The target is a bacterial HPt domain-containing protein.

Target sequence: MSEMTRESVLHDMQEAADRMGLDLEDLQEMIVDVLDDFQEKVKQLQEALNTGDHSTVKAISHDIKGAAANYGLELPSQLASEVEKDFEGQPLEAAKKLVAVVETLCGLNLDQE

Starting minibinder: SDERERLRRELRRALEALEEEGEANYDRVVEEEGARMAEENRRAFERIVEAANGNYSTVVRLLRFLVKKL

Here is the predicted structure of the unmutated complex.
């Protein structure tokens, strides 16, 4: 069904918290800052794509992919992976989708009970 | 307690070193800072690194959180 409801994201965050040895509440305290960091990194990623800085694109997308996976944020991780693969004509579109997905996550009040 | 404060201090030192040196120096800094810690604290630090799957930004974020909560 819908993959990005507040409930489905919190479920995935609970699984991530378990893997990390944290309570869900701990991860919920962190998540606003995590998403703020992703917003800045995706901005830098888009700039690197626009200027053809392929090594920066690869480094930032690789980091977002790994960090998002650790927090249970599968869709941002998948989109970052698409950017990292450096396919012709597609990484800027994946980066735009990643911005939109991060903004959607910010709107889900993931730090609240 | 003295044990809690020492852990906070040693994790903060590792956090500051990682922030100063950046991702490019991650492996070296993790090894150097772990070696400087008391044995119990080094094991806790190693668990944080393992929980993050060695991802630089996740380790930095976890350290910031724990230093704040301790």
């Amino acid at each position: 069904m819908s993959e990005m409801t507040r409930e489905s994201v919190l479920h995935d965050m609970q699984e991530a918290a378990d893997r990390m040895g944290l309570d869900l509440e701990d991860l919920q305290e962190m998540i606003v800052d995590v998403l703020d960091d992703f917003q800045e990194k995706v901005k830098q990623l888009q700039e690197a794509l626009n200027t053809g800085d392929h090594s920066t694109v690869k480094a930032i997308s690789h980091d977002i992919k790994g960090a998002a996976a650790n927090y249970g944020l599968e869709l941002p991780s998948q989109l970052a992976s698409e950017v990292e693969k450096d396919f012709e004509g597609q990484p800027l579109e994946a980066a735009k989708k990643l911005v939109a997905v991060v903004e959607t996550l910010c709107g889900l009040n993931l730090d609240q009970e | 307690s003295d044990e809690r404060e020492r852990l906070r201090r040693e994790l903060r030192r590792a956090l500051e070193a990682l922030e100063e040196e950046g991702e490019a120096n991650y492996d070296r800094v993790v090894e150097e800072e772990g070696a400087r810690m008391a044995e119990e604290n080094r094991r806790a630090f190693e668990r944080i690194v393992e929980a993050a799957n060695g991802n630089y930004s996740t380790v930095v974020r976890l350290l910031r959180f724990l230093v704040k909560k301790l």

None of these binders has been made or tested, and every structure and binding effect here is a prediction.

Let's begin with N55D, in a binder loop, where the asparagine hydrogen-bonds to the target's D63 and rests against its A67. This mutant is predicted to be very harmful. Both contacts go, and the aspartate sits near D63, so we have probably traded a hydrogen bond for repulsion between negative charges. The starting design remains the current lead.

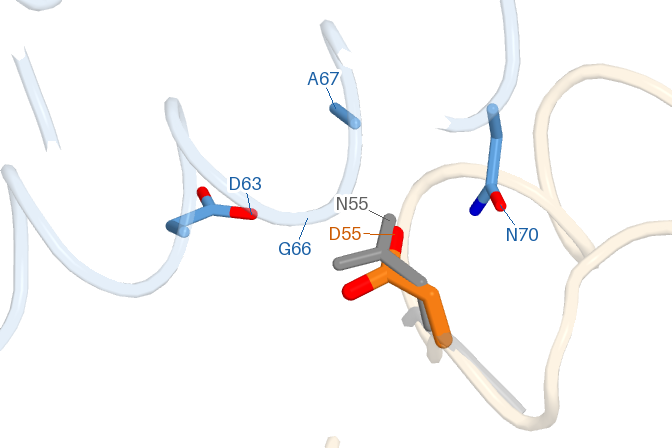
N55D beside the target's D63, G66, A67 and N70, with the old side chain gray, the new one orange and target residues blue. Each close-up shows one of several predicted models, with close polar atoms joined by dashes; a bond that most other predictions lack is treated as absent in the text.

L62A shortens a leucine in the binder's fourth helix that lies against the target's M20 and M30. The change is predicted to be harmless, though no improvement, so we leave it behind. Alanine only grazes M30, and hydrogen bonds from the binder's N53 and S57 disappear. New contacts from its R47 and A51 to the target's D18, R19 and G21 may compensate.

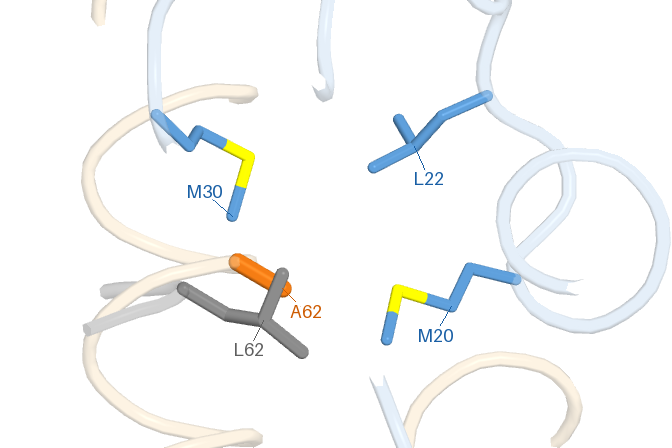
L62A with the target's M20, L22 and M30.

Next is R61Y, replacing an arginine that lies along the target's M30, D33 and V34. The predicted effect is neutral, and the current lead stays. Tyrosine touches the target's V34 and D37 instead, suggesting that arginine is not essential here.

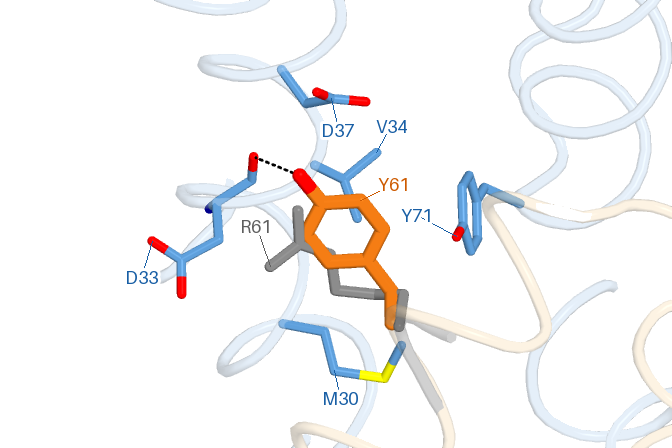
R61Y with the target's M30, D33, V34, D37 and Y71.

In the binder's third helix, A51S adds a hydroxyl to an alanine touching the target's M20. This is predicted to be harmless, with no gain to keep. Serine just brushes the target's M20 and N70, so the alanine's contact may count for little.

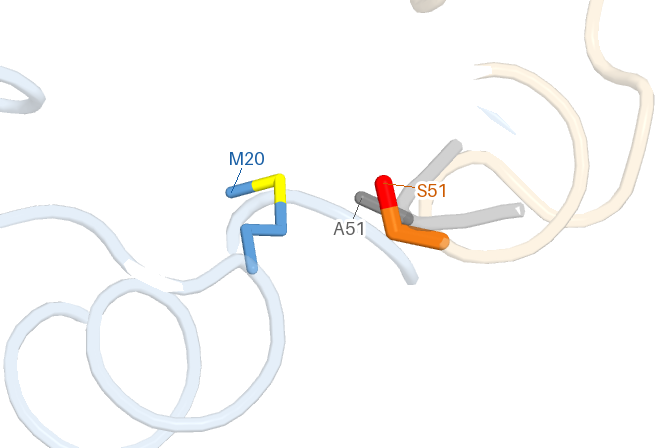
A51S with the target's M20.

Now consider S57T, in the binder's fourth helix, where serine hydrogen-bonds to the target's D63. The prediction is that it does a great deal of harm. Threonine keeps the bond, but the binder's N55 loses the target's D63 and A67, and the binder's T58 loses the target's Y71. The extra methyl group seems to unsettle a close-fitting neighborhood.

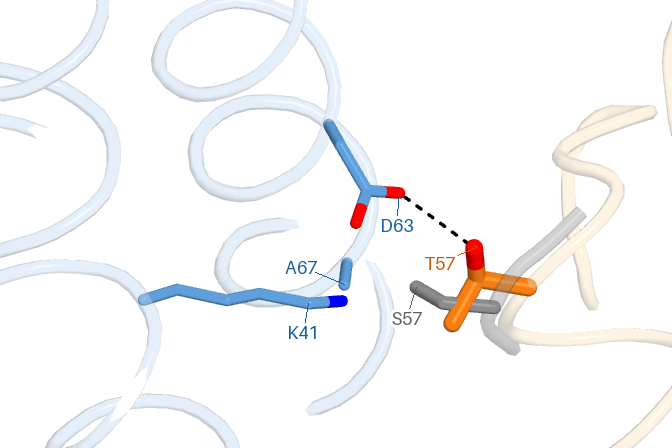
S57T with the target's K41, D63 and A67.

N53S changes a binder loop asparagine that hydrogen-bonds to the target's N70. It is predicted to be harmful. Yet serine also bonds to N70, so the contacts don't explain the loss.

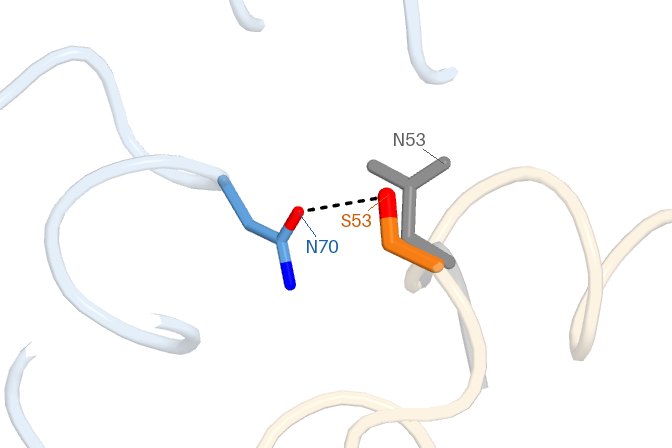
N53S with the target's N70.

With F65L, we remove a binder ring that sits against the target's D26, E29 and M30. Harm is predicted here too. Leucine keeps D26 and M30 and exchanges E29 for the target's L22, while the binder's K69 gains a salt bridge to D26. Perhaps the broad, flat ring covers this surface better than a branched chain.

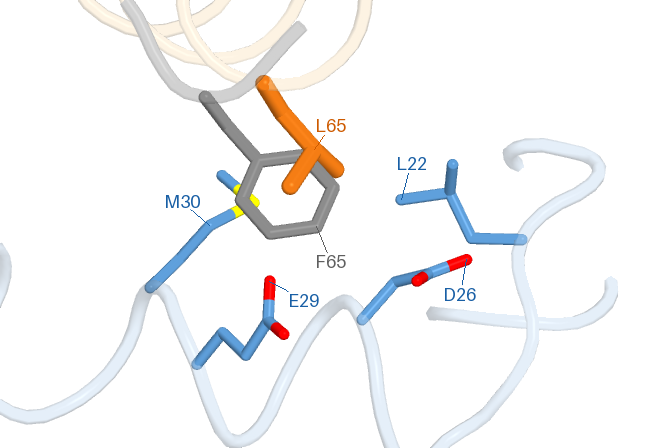
F65L with the target's L22, D26, E29 and M30.

S57Q returns to the binder serine bonded to the target's D63. This mutant is predicted to be severely harmful. Glutamine makes only glancing contact with the target's K41 and D63, and the binder's N55 comes away from the target's A67. Taken with threonine, this suggests a site that needs a very small polar side chain.

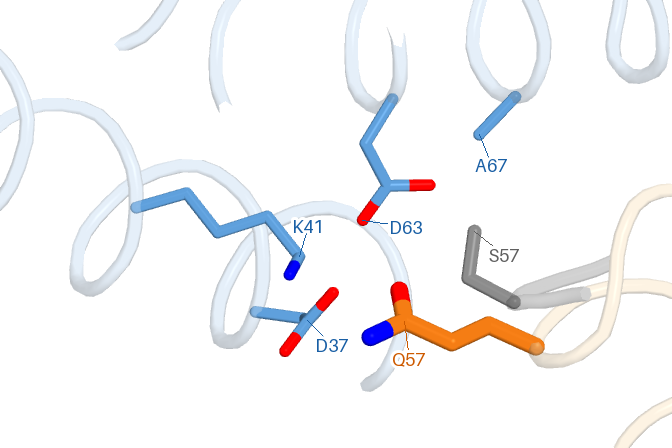
S57Q with the target's D37, K41, D63 and A67.

What about L62F, enlarging the binder leucine that meets the target's M20 and M30? It is predicted to be harmful. The ring keeps both methionines and reaches the target's L22 and Y71, but the binder's T58 loses Y71. Since alanine was tolerated, the extra bulk probably displaces a neighbor. More contact need not mean a better fit.

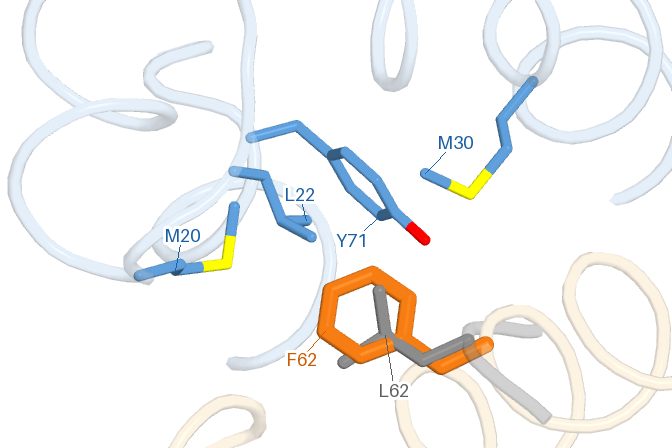
L62F with the target's M20, L22, M30 and Y71.

Farther along that helix, K69Y replaces a lysine that forms a salt bridge with the target's E29. The change is predicted to be highly harmful. No reliable bound arrangement emerges, so we have no new contacts to read, but losing the charge pair is a plausible cause.

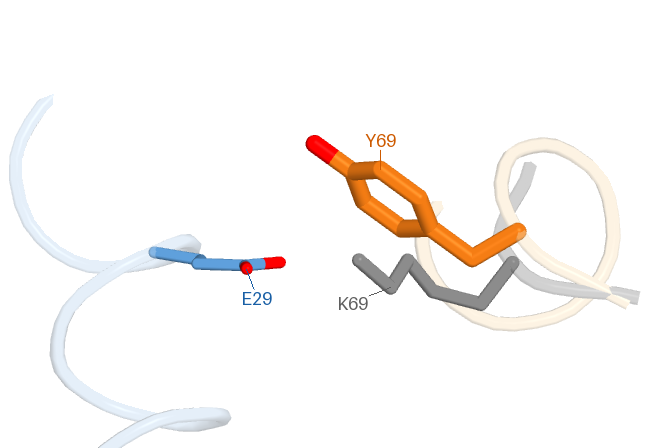
K69Y laid onto the earlier design's pose, with the target's E29.

K69G removes that same side chain, the partner of the target's E29, altogether. Again the predicted harm is large, and the binder cannot be placed with confidence. Glycine may also weaken the helix, but what both replacements lack is the positive charge.

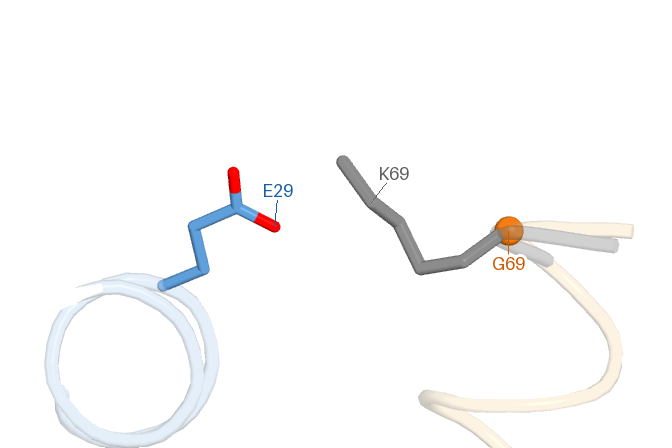
K69G laid onto the earlier design's pose, with the target's E29.

L66Y changes a leucine in the binder's fourth helix that has no consistent contact with the target. It is predicted to be helpful and becomes the current lead. Tyrosine reaches the target's L22, and the binder's N55 gains the target's G66, although the binder's T58 and F65 lose the target's Y71 and E29, respectively. The larger side chain may help by covering a nonpolar spot previously out of reach.

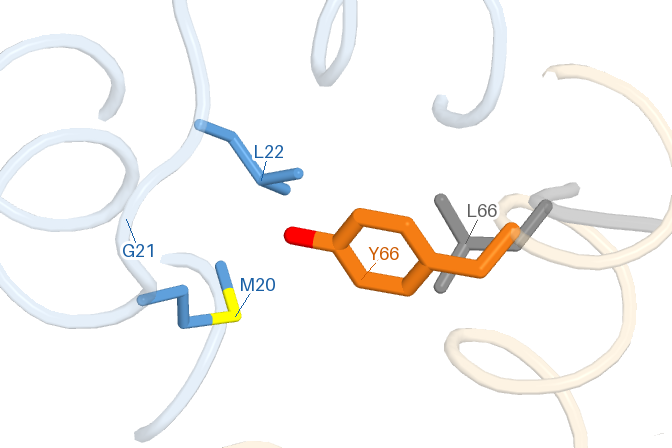
L66Y with the target's M20, G21 and L22.

On that background comes E23Q, in a binder loop, where glutamate sits near the target's negatively charged D63. This too is predicted to be helpful, and the current lead now carries both changes. Glutamine hydrogen-bonds to the backbone of the target's A59 and lies against A59 and D63, while the binder's S57 adds a backbone hydrogen bond to D63. Removing the repulsion probably lets this region settle together. The binder's Y66 no longer touches the target's L22, so that contact may not be the whole story of its benefit.

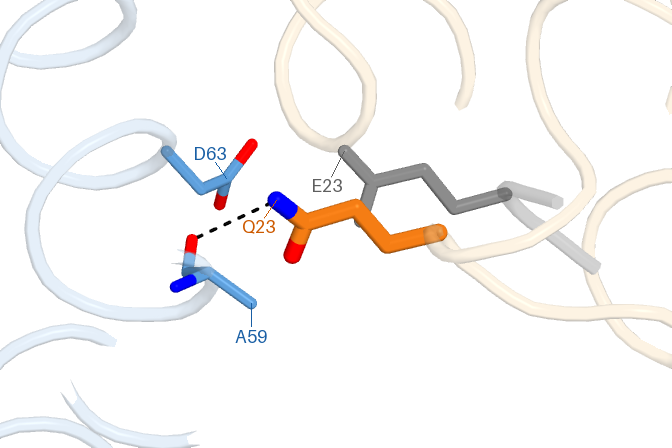
E23Q with the target's A59 and D63.

R61S shortens the binder arginine that, in the current lead, lies along the target's M30, D33 and V34 and forms a salt bridge with its D37. The mutant is predicted to be helpful, and we carry it forward. Serine hardly touches the target, but the binder's R64 takes over the bridge to D37, and its F65 regains the target's E29. Tyrosine made no difference earlier, so the gain may come from a small residue giving its neighbors room.

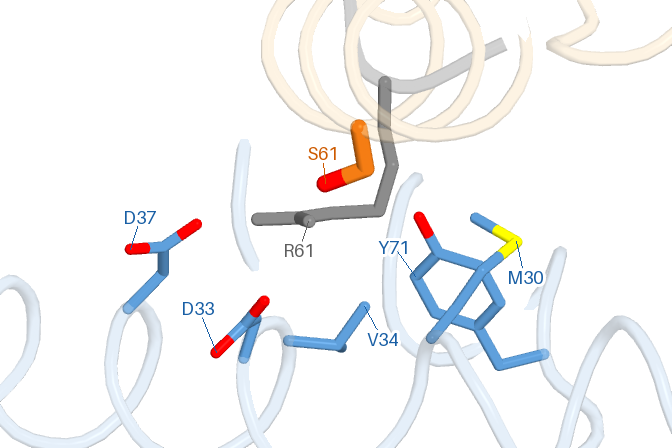
R61S with the target's M30, D33, V34, D37 and Y71.

L62P puts proline in place of the binder leucine touching the target's M20 and M30. Its predicted effect is very harmful, and no dependable complex is found. Alanine was tolerated here, so the likely trouble is in the backbone: proline lacks the amide hydrogen a helix needs and could distort this central binding element.

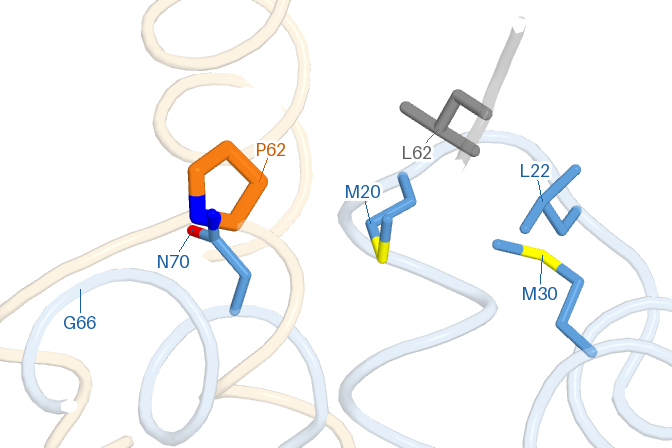
L62P laid onto the earlier design's pose, with the target's M20, L22, M30, G66 and N70.

A52E changes an alanine in the binder's third helix whose backbone hydrogen-bonds to the target's N70. This one is predicted to be harmful. Glutamate keeps that bond and presses against the target's M20 and N70, but the binder's A51, N53 and F65 lose the target's M20, N70 and E29, respectively. The longer side chain apparently crowds out existing contacts.

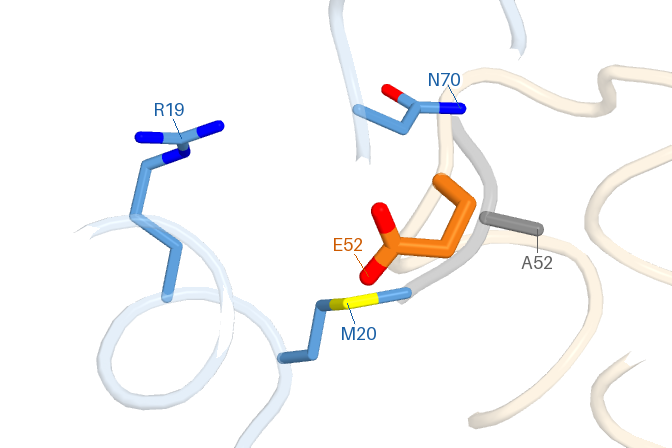
A52E with the target's R19, M20 and N70.

So the best design overall combines L66Y, E23Q and R61S. It is predicted to be a large improvement on the start, with a confidently modelled interface.

Final sequence: SDERERLRRELRRALEALEEEGQANYDRVVEEEGARMAEENRRAFERIVEAANGNYSTVVSLLRFYVKKL

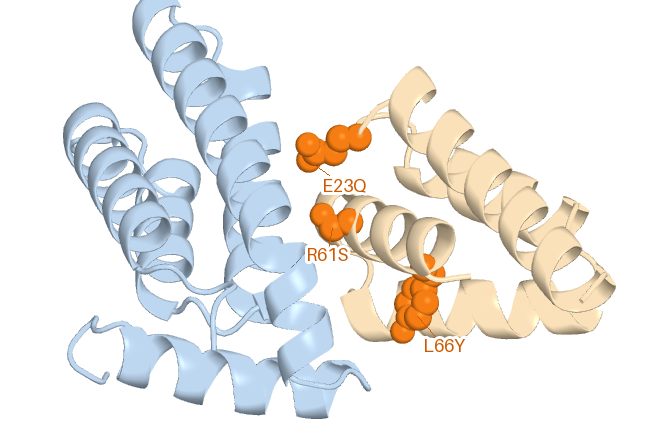
The whole final complex, with the target pale blue, the binder pale orange and side chains that differ from the start as orange spheres.

What, then, does this target want? Around its D63, the predictions favor uncharged hydrogen-bonding partners on the binder: glutamine at 23, asparagine at 55 and a compact serine at 57. The target's N70 is held by the binder's N53, T58 and the backbone of A52, with asparagine preferred to serine at 53 and alanine to glutamate at 52.

Over the target's M20 and M30, the predictions favor leucine or alanine at binder position 62 and phenylalanine at 65, with tyrosine nearby at 66. The target's acidic E29 and D37 are met by the binder's K69 and R64. The lysine appears especially important, and a small residue at 61 seems to leave R64 room.

They argue against negative charge near the target's D63, extra bulk at binder positions 52, 57 and 62, proline within the fourth helix, and giving up the positive charge at 69.